The starting design is a 77-residue minibinder against the crossover junction endodeoxyribonuclease RuvC from Bacteria candidate phyla.

Target: MIILGIDPGIGRTGYAFLQKTGSKIALLESGCITTMPGESEAKRLLEIKKDLDLLIKKWQPDRLCLERLFFTTNAKTAMSVSQARGIVLFSGAEHKLKIIELTPLQVKISATGYGKADKGQVQRMVAKLLNLKKIPKPDDAADAAAIAWAGVGRTLDQSQ

Starting design: SLTEEGIRIFRRRYAQLSEDQQTRIDNKVQVVRVKVELGDPIDEDSFRNQLAEIAPEDSPDEIDEFLFAMLAYARSQ

Co-folded model of the target and the binder:
């Protein structure tokens, strides 16, 4: 079973593919889709879609995991994340992936057993859980790996 | 020993779980192992709540026993 985790953003979209084989969970690939701020929003979203489609075709994941969007104090950031999130959901639906949505709290608890964990604690735990020599870079890739880890723990319990 | 008893209780309960429940328990065991390796504190209430979600058929007393057993098992790995 292959799980795709996504940390969406129009400028930076983190991704991680995890493979579960029996009780073992391994990182297949992680990275970050970047777009240039000097390009139009439409072109940037198209680049995200294109790159994401190539990655999905490469690994053929069974599930797509992302965090639930919550109200923030920054409307521009919320709109930018929503646009990238929309493209990710569209690509996932087009490829018939099962969508798992997780709260930030669910990701923290799943990765660390502690709901008040900071970002560094989550990233360190995920690197150890995946038997990595170092935390994935950039931070967006590490965040996507944490989302994917949390999604593995929910794949057989239905998305709640 | 209490450790050996905990491991035995864990394996017995684990064997009764569905494949879905076993997958979720496997992940929790790995999180506990890594936290012990790092010297990080274990939030037992958080793990108790997670076990109750995984095994909703279990009573609070059964969840407390399973938590004890899972922690003993994870520490032995």
């Amino acid at each position: 079973m292959i799980i795709l985790g996504i940390d969406p953003g129009i400028g930076r979209t983190g991704y991680a593919f995890l493979q579960k084989t029996g009780s073992k969970i391994a990182l297949l690939e992680s990275g970050c889709i970047t777009t240039m701020p000097g390009e139009s929003e439409a072109k940037r979203l198209l680049e995200i879609k294109k790159d994401l489609d190539l990655l999905i075709k490469k690994w053929q994941p069974d599930r797509l995991c992302l965090e639930r969007l919550f109200f923030t104090t920054n409307a521009k950031t919320a709109m930018s994340v929503s646009q990238a999130r929309g493209i990710v959901l569209f690509s996932g639906a087009e490829h018939k992936l099962k969508i798992i949505e997780l709260t930030p709290l669910q990701v923290k608890i799943s990765a660390t057993g502690y709901g008040k964990a900071d970002k560094g604690q989550v990233q360190r735990m995920v690197a150890k859980l995946l038997n990595l020599k170092k935390i994935p870079k950039p931070d967006d890739a590490a965040d996507a790996a944490a989302i994917a880890w949390a999604g593995v723990g929910r794949t057989l319990d239905q998305s709640q | 020993s209490l450790t050996e008893e905990g491991i035995r209780i864990f394996r017995r309960r684990y064997a009764q779980l569905s494949e879905d429940q076993q997958t979720r328990i496997d992940n929790k065991v790995q999180v506990v192992r890594v936290k012990v390796e790092l010297g990080d504190p274990i939030d037992e209430d958080s793990f108790r709540n997670q076990l109750a979600e995984i095994a909703p058929e279990d009573s609070p007393d059964e969840i407390d026993e399973f938590l004890f057993a899972m922690l003993a098992y994870a520490r032995s790995q």

All structures and binding changes here are computational predictions, not observations.

The binder sits mainly on its second helix. Its Val31 and Val34 cover a largely nonpolar patch formed by target Ala111, Thr112, Met125, Lys128 and Leu129, while its Asn27 meets target Trp149 and its Thr23 meets target Lys20. The third helix lies against target Ile109 and Gly113. Every substitution is made in the binder, and each mutant is compared with the incumbent, the best design so far.

## Mutant 1: Thr23Asp

Thr23, in the second helix, rests against target Lys20. Thr23Asp seems to enhance predicted affinity greatly, and the mutant becomes the incumbent. Asp23 adds a salt bridge to that lysine. Binder Asp26 now bridges to it too, binder Asp20 pairs with target Arg63, and binder Arg24 meets target Arg154. The extra carboxylate probably settles this end of the helix against a basic surface.

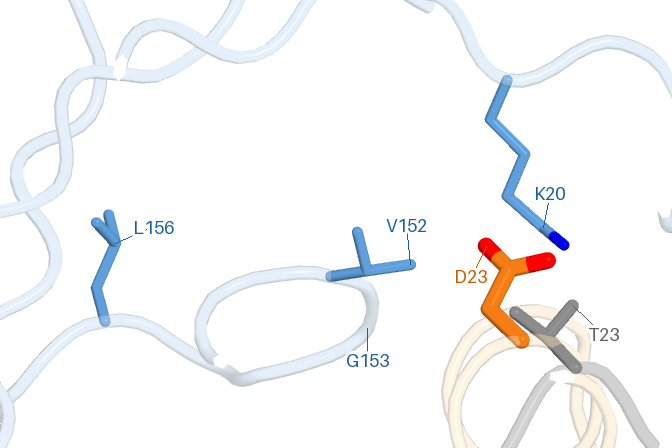
Thr23Asp, with the old side chain in gray, the new in orange, and target Lys20, Val152, Gly153 and Leu156 in blue. In every panel, a dashed line is a polar contact in that particular model; a bond that most other predictions lack is treated as absent in the text.

## Mutant 2: Glu37Asp and Asp43Leu

Glu37, in the second helix, grazes target Lys128, and loop residue Asp43 grazes target Gly113 and Tyr114. After Glu37Asp and Asp43Leu, computed affinity is lower, so neither is kept. Leu43 lies against target Tyr114, while the shorter Asp37 has no lasting contact. Withdrawing a charge from the lysine may hurt, but either substitution could be responsible.

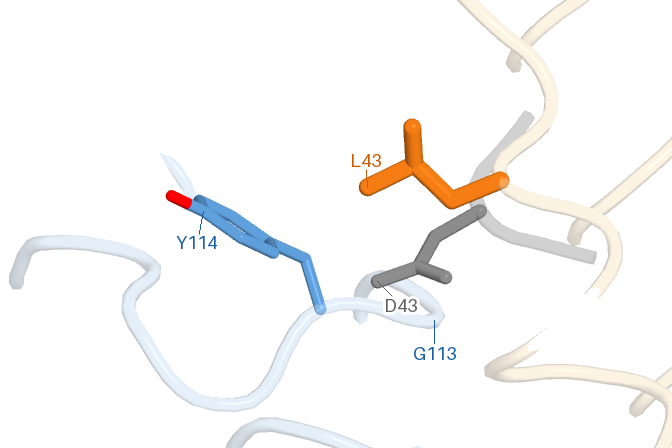
Asp43Leu beside target Gly113 and Tyr114.

## Mutant 3: Asp20Thr

Binder Asp20 forms a salt bridge with target Arg63 and touches target Gly153. The Asp20Thr variant shows essentially unchanged predicted binding, and the incumbent stays. Thr20 only brushes target Gly153 and Thr155, so this bridge appears dispensable.

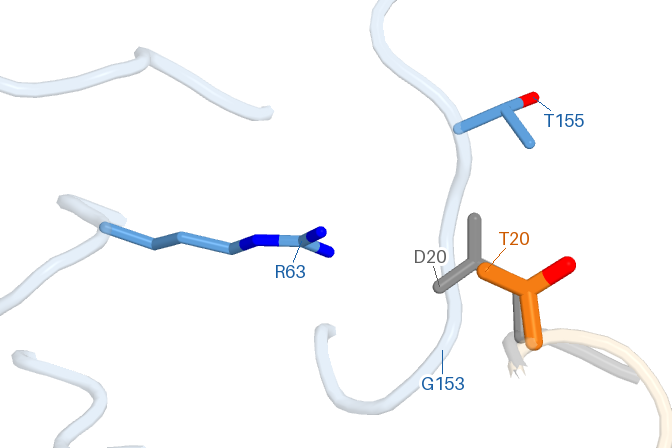
Asp20Thr with target Arg63, Gly153 and Thr155.

## Mutant 4: Asn27Glu and Gln30Glu

Both residues sit midway along the second helix against target Trp149. Asn27 also hydrogen-bonds to its backbone and touches target Val152. Adding Asn27Glu and Gln30Glu is expected to make binding far weaker, and both are discarded. The binder can no longer be placed reliably. Burying two carboxylates against a nonpolar surface is a plausible cause.

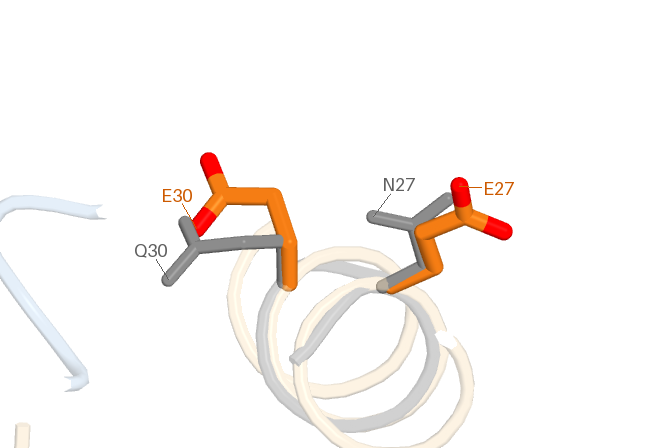
Asn27Glu and Gln30Glu, with the old binder laid onto the new pose and no target residue near enough to draw.

## Mutant 5: Leu2Glu and Phe47Asn

Leu2, in the first helix, has no stable target contact, while Phe47, in the third, leans on target Gly113. Swapped into the incumbent, Leu2Glu and Phe47Asn boost modelled binding, and both carry forward. Neither new residue holds a contact, so the interface does not explain the gain.

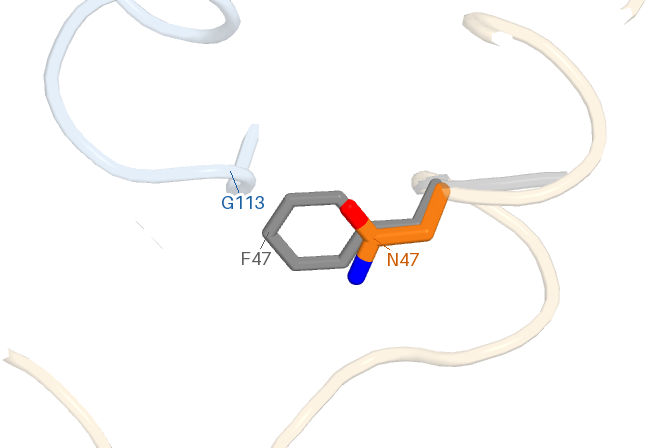
Phe47Asn near target Gly113.

## Mutant 6: Leu38His

Leu38, at the end of the second helix, skims target Met125 and Lys128. Leu38His seems to diminish predicted affinity sharply and is dropped. His38 presses on target Lys128. Binder Val31 trades target Ala111 and Trp149 for Met125, which binder Lys35 loses. The polar ring may shift the helix away from its nonpolar seat.

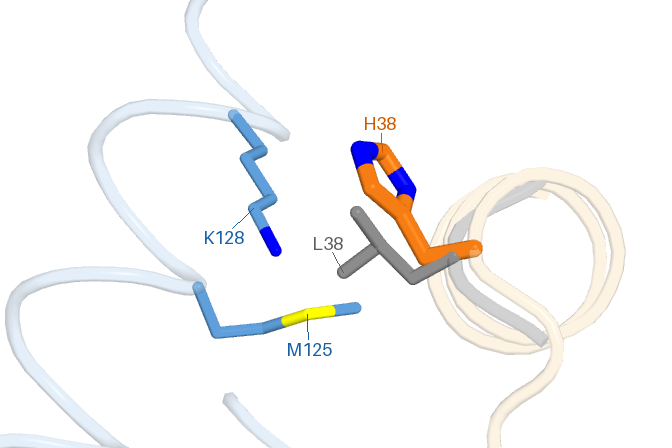
Leu38His with target Met125 and Lys128.

## Mutant 7: Lys28Ala and Ser46Ala

Lys28, in the second helix, makes no persistent contact, while Ser46, in the third, hydrogen-bonds to the backbone of target Gly113. After Lys28Ala and Ser46Ala, predicted affinity is higher, giving a new incumbent. Ala46 lightly touches target Ile109, Gly113 and Tyr114. Binder Asp43 now rests on target Tyr114, and binder Glu53 hydrogen-bonds to target Gln106. Alanine's preference for helices or the reduced positive charge may help, but the two substitutions are not separated.

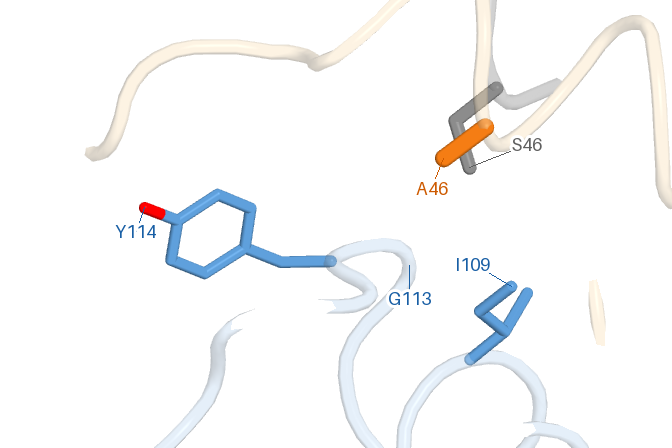
Ser46Ala with target Ile109, Gly113 and Tyr114.

## Mutant 8: Asp23Gln

Binder Asp23 pairs with target Lys20. The Asp23Gln variant shows poorer computed binding and is set aside. Gln23 touches target Lys20, Val152 and Gly153 but cannot form a salt bridge, and the bridges from binder Asp20 and Asp26 also disappear. Charge seems to matter more here than added contact.

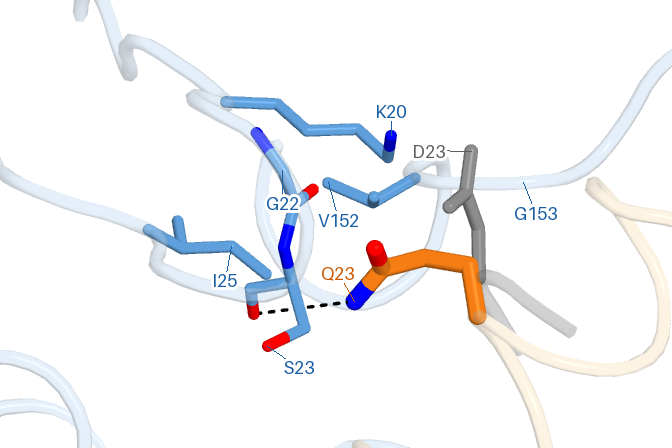
Asp23Gln among target residues including Lys20, Val152 and Gly153.

## Mutant 9: Asn47Phe

Binder Asn47 now just reaches target Gly113. Restoring phenylalanine with Asn47Phe should make predicted binding little different, so Asn47 stays. Phe47 settles on that glycine, while binder Asp43 loses target Tyr114. This hints that Leu2Glu contributes to the gain in mutant 5, though the background has since changed.

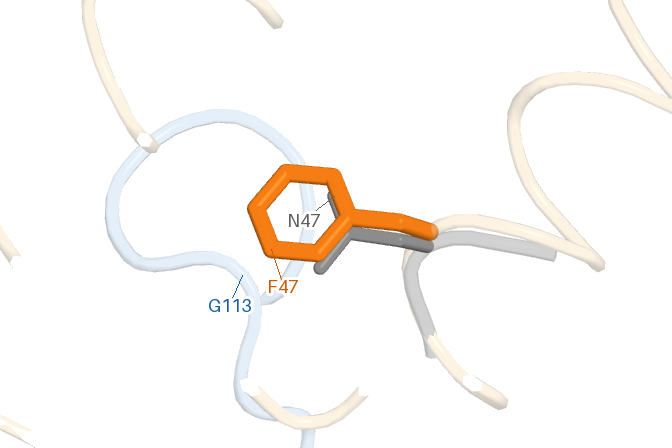
Asn47Phe near target Gly113.

## Mutant 10: Asp26Asn and Gln30Asn

Binder Asp26 bridges to target Lys20 and touches target Ser23, while binder Gln30 lies on target Trp149. Swapped into the incumbent, Asp26Asn and Gln30Asn impair predicted binding and are not kept. Asn26 merely grazes target Ser23, and Asn30 target Leu129. The lost charge, the shorter reach at position 30, or both could account for this.

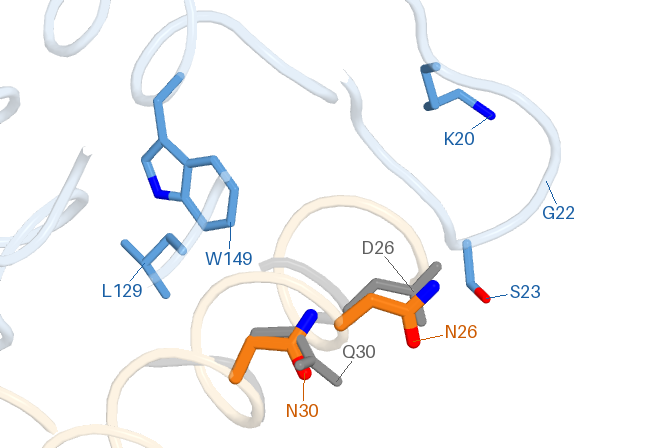
Asp26Asn and Gln30Asn with target Lys20, Gly22, Ser23, Leu129 and Trp149.

## Mutant 11: Arg24Met and Asn47Phe

Arg24, in the second helix, lies against target Gly153 and the like-charged Arg154. Binder Asn47 brushes target Gly113. Arg24Met with Asn47Phe seems to leave predicted affinity intact, and the incumbent stands. Met24 keeps both contacts and Phe47 rests on the glycine. Removing the apparent repulsion brings no evident benefit.

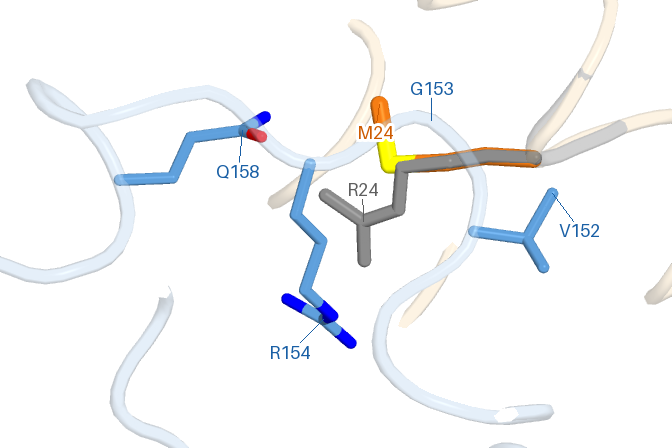
Arg24Met with target Val152, Gly153, Arg154 and Gln158.

## Mutant 12: Arg24Met and Ala55Val

Binder Arg24 touches target Gly153 and Arg154, whereas loop residue Ala55 has no regular partner. After Arg24Met and Ala55Val, computed affinity is about the same, and neither is adopted. Val55 finds no partner either. Met24 preserves the packing, perhaps standing in for arginine's nonpolar stem.

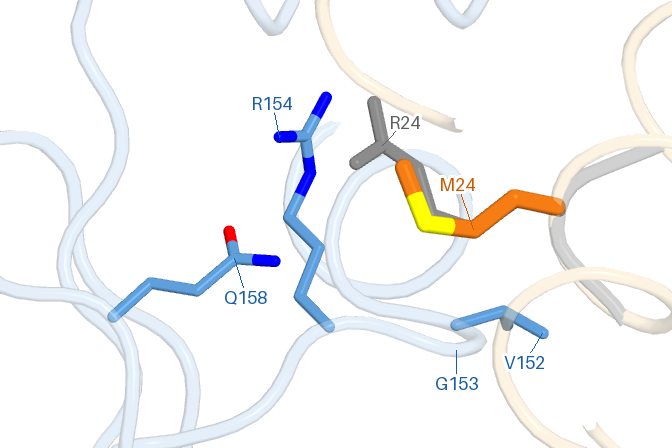
Arg24Met near target Gly153 and Arg154.

## Mutant 13: Asn27Leu

Binder Asn27 contacts target Trp149 and Val152 and hydrogen-bonds to the tryptophan's backbone. The Asn27Leu variant shows poorer modelled binding and is dropped. Leu27 keeps both neighbors and adds target Lys20 and Ile25, while binder Glu37 gains a bridge to target Lys128. These gains apparently cannot replace the amide's hydrogen bond.

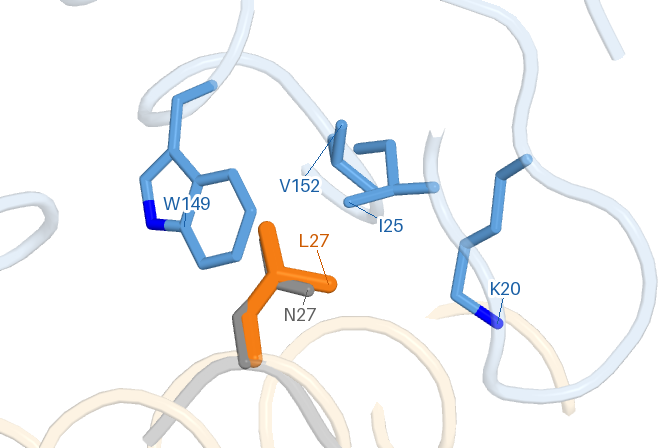
Asn27Leu with target Lys20, Ile25, Trp149 and Val152.

## Mutant 14: Asp26Ile

Binder Asp26 pairs with target Lys20 and rests on target Ser23. Adding Asp26Ile is predicted to make binding much weaker, so Asp26 stays. Ile26 scarcely reaches the serine and forms no bridge. Binder Asp20 also loses its bridge, and binder Asn27 its hydrogen bond, suggesting that Asp26 helps position this whole stretch.

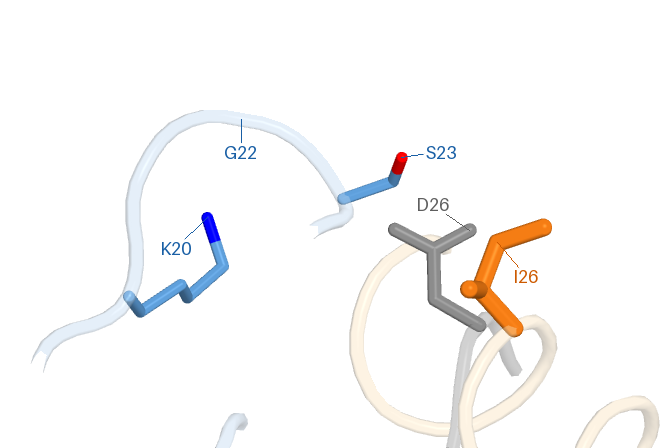
Asp26Ile with target Lys20, Gly22 and Ser23.

## Mutant 15: Arg24Met and Ile54Val

Binder Arg24 sits on target Gly153 and Arg154, while Ile54, in the third helix, lacks a stable target contact. Swapped into the incumbent, Arg24Met and Ile54Val hardly alter predicted binding and are not retained. Met24 holds the same neighbors and Val54 remains unengaged. Binder Ala46 sits more firmly on target Ile109, apparently to little effect.

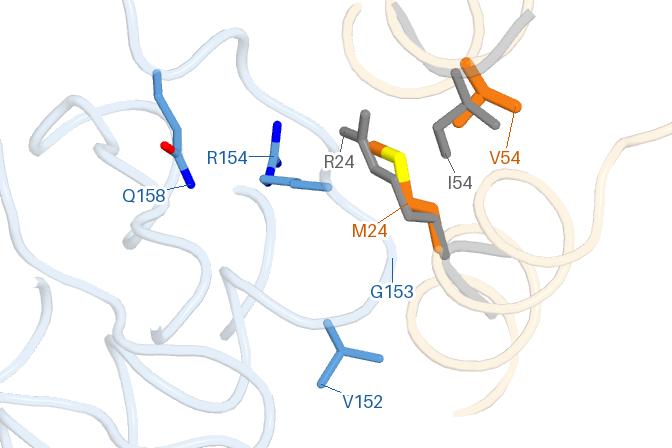
Arg24Met and Ile54Val, with target Val152, Gly153, Arg154 and Gln158.

## Mutant 16: Gln22Arg and Arg24Met

In the second helix, Gln22 has no consistent target partner, and Arg24 meets target Gly153 and Arg154. Gln22Arg with Arg24Met seems to leave computed affinity about level, so the incumbent remains. Arg22 stays unengaged, Met24 keeps the packing, and binder Glu53 gains packing against target Gln106. Position 24 again appears not to need its charge.

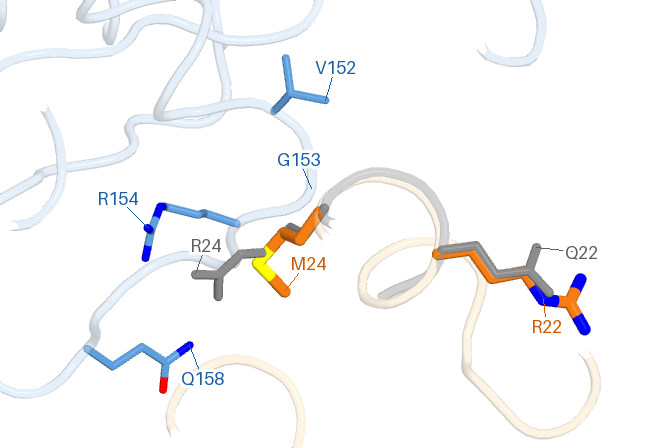
Gln22Arg and Arg24Met, with target Val152, Gly153, Arg154 and Gln158.

## Mutant 17: Asp23Thr and Ala46Thr

Binder Asp23 bridges to target Lys20, and binder Ala46 skims target Ile109, Gly113 and Tyr114. After Asp23Thr and Ala46Thr, predicted affinity is lower, and both are discarded. Thr23 touches target Lys20, Val152 and Gly153, and Thr46 meets target Ile109 and Gly113. The bridges from binder positions 20, 23 and 26 vanish, as with Asp23Gln, making position 23 the likelier cause.

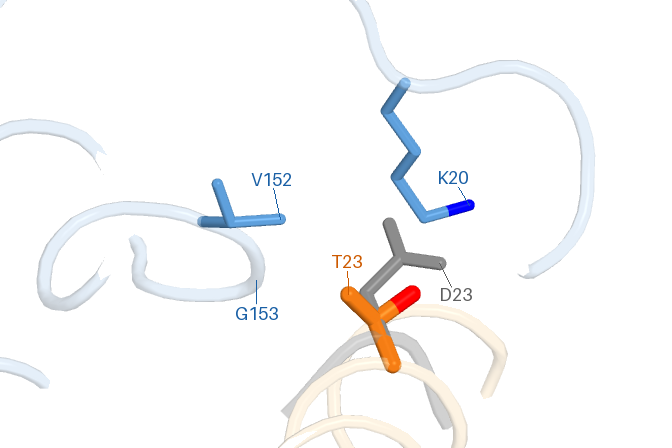
Asp23Thr with target Lys20, Val152 and Gly153.

## Mutant 18: Asn27Tyr and Val31Met

Binder Asn27 hydrogen-bonds to the backbone of target Trp149, and binder Val31 nestles among target Ala111, Thr112, Leu129 and Trp149. The variant with Asn27Tyr and Val31Met shows far poorer predicted binding and is rejected. No dependable bound arrangement emerges. One or both larger side chains probably overfill this snug region.

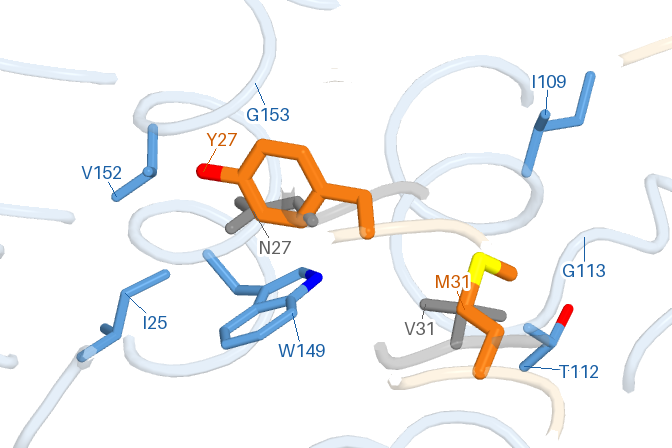
Asn27Tyr and Val31Met among target residues including Thr112, Trp149 and Val152.

## The final design and what the predictions favor

The best design is mutant 7, which carries Leu2Glu, Thr23Asp, Lys28Ala, Ser46Ala and Phe47Asn. It has a confidently modelled interface and is predicted to bind far better than the start.

Final design: SETEEGIRIFRRRYAQLSEDQQDRIDNAVQVVRVKVELGDPIDEDANRNQLAEIAPEDSPDEIDEFLFAMLAYARSQ

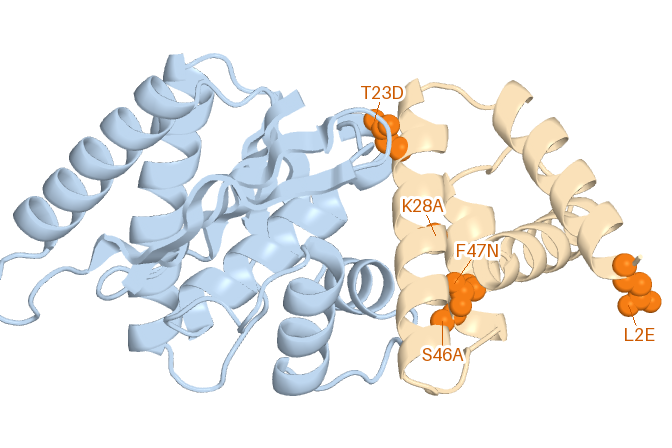
The final complex, with the target in pale blue, the binder in pale orange, and side chains that differ from the start as orange spheres.

The predictions favor a second helix that presents two carboxylates, Asp23 and Asp26, to target Lys20, followed by a small amide, Asn27, for the backbone of target Trp149. Binder Gln30 lies on that tryptophan, the compact Val31 and Val34 cover the nonpolar patch, and Lys35 hydrogen-bonds to the backbone of target Thr112, although none of these four is varied alone. Binder Asp43, Gln50 and Glu53 add supporting contacts, while positions 20, 24 and 47 tolerate the alternatives tried.

The predictions argue against removing the negative charge at binder position 23 or 26, trading the Asn27 hydrogen bond for nonpolar contact, or replacing Leu38 with histidine. They also strongly disfavor paired acids at positions 27 and 30, and paired larger side chains at 27 and 31.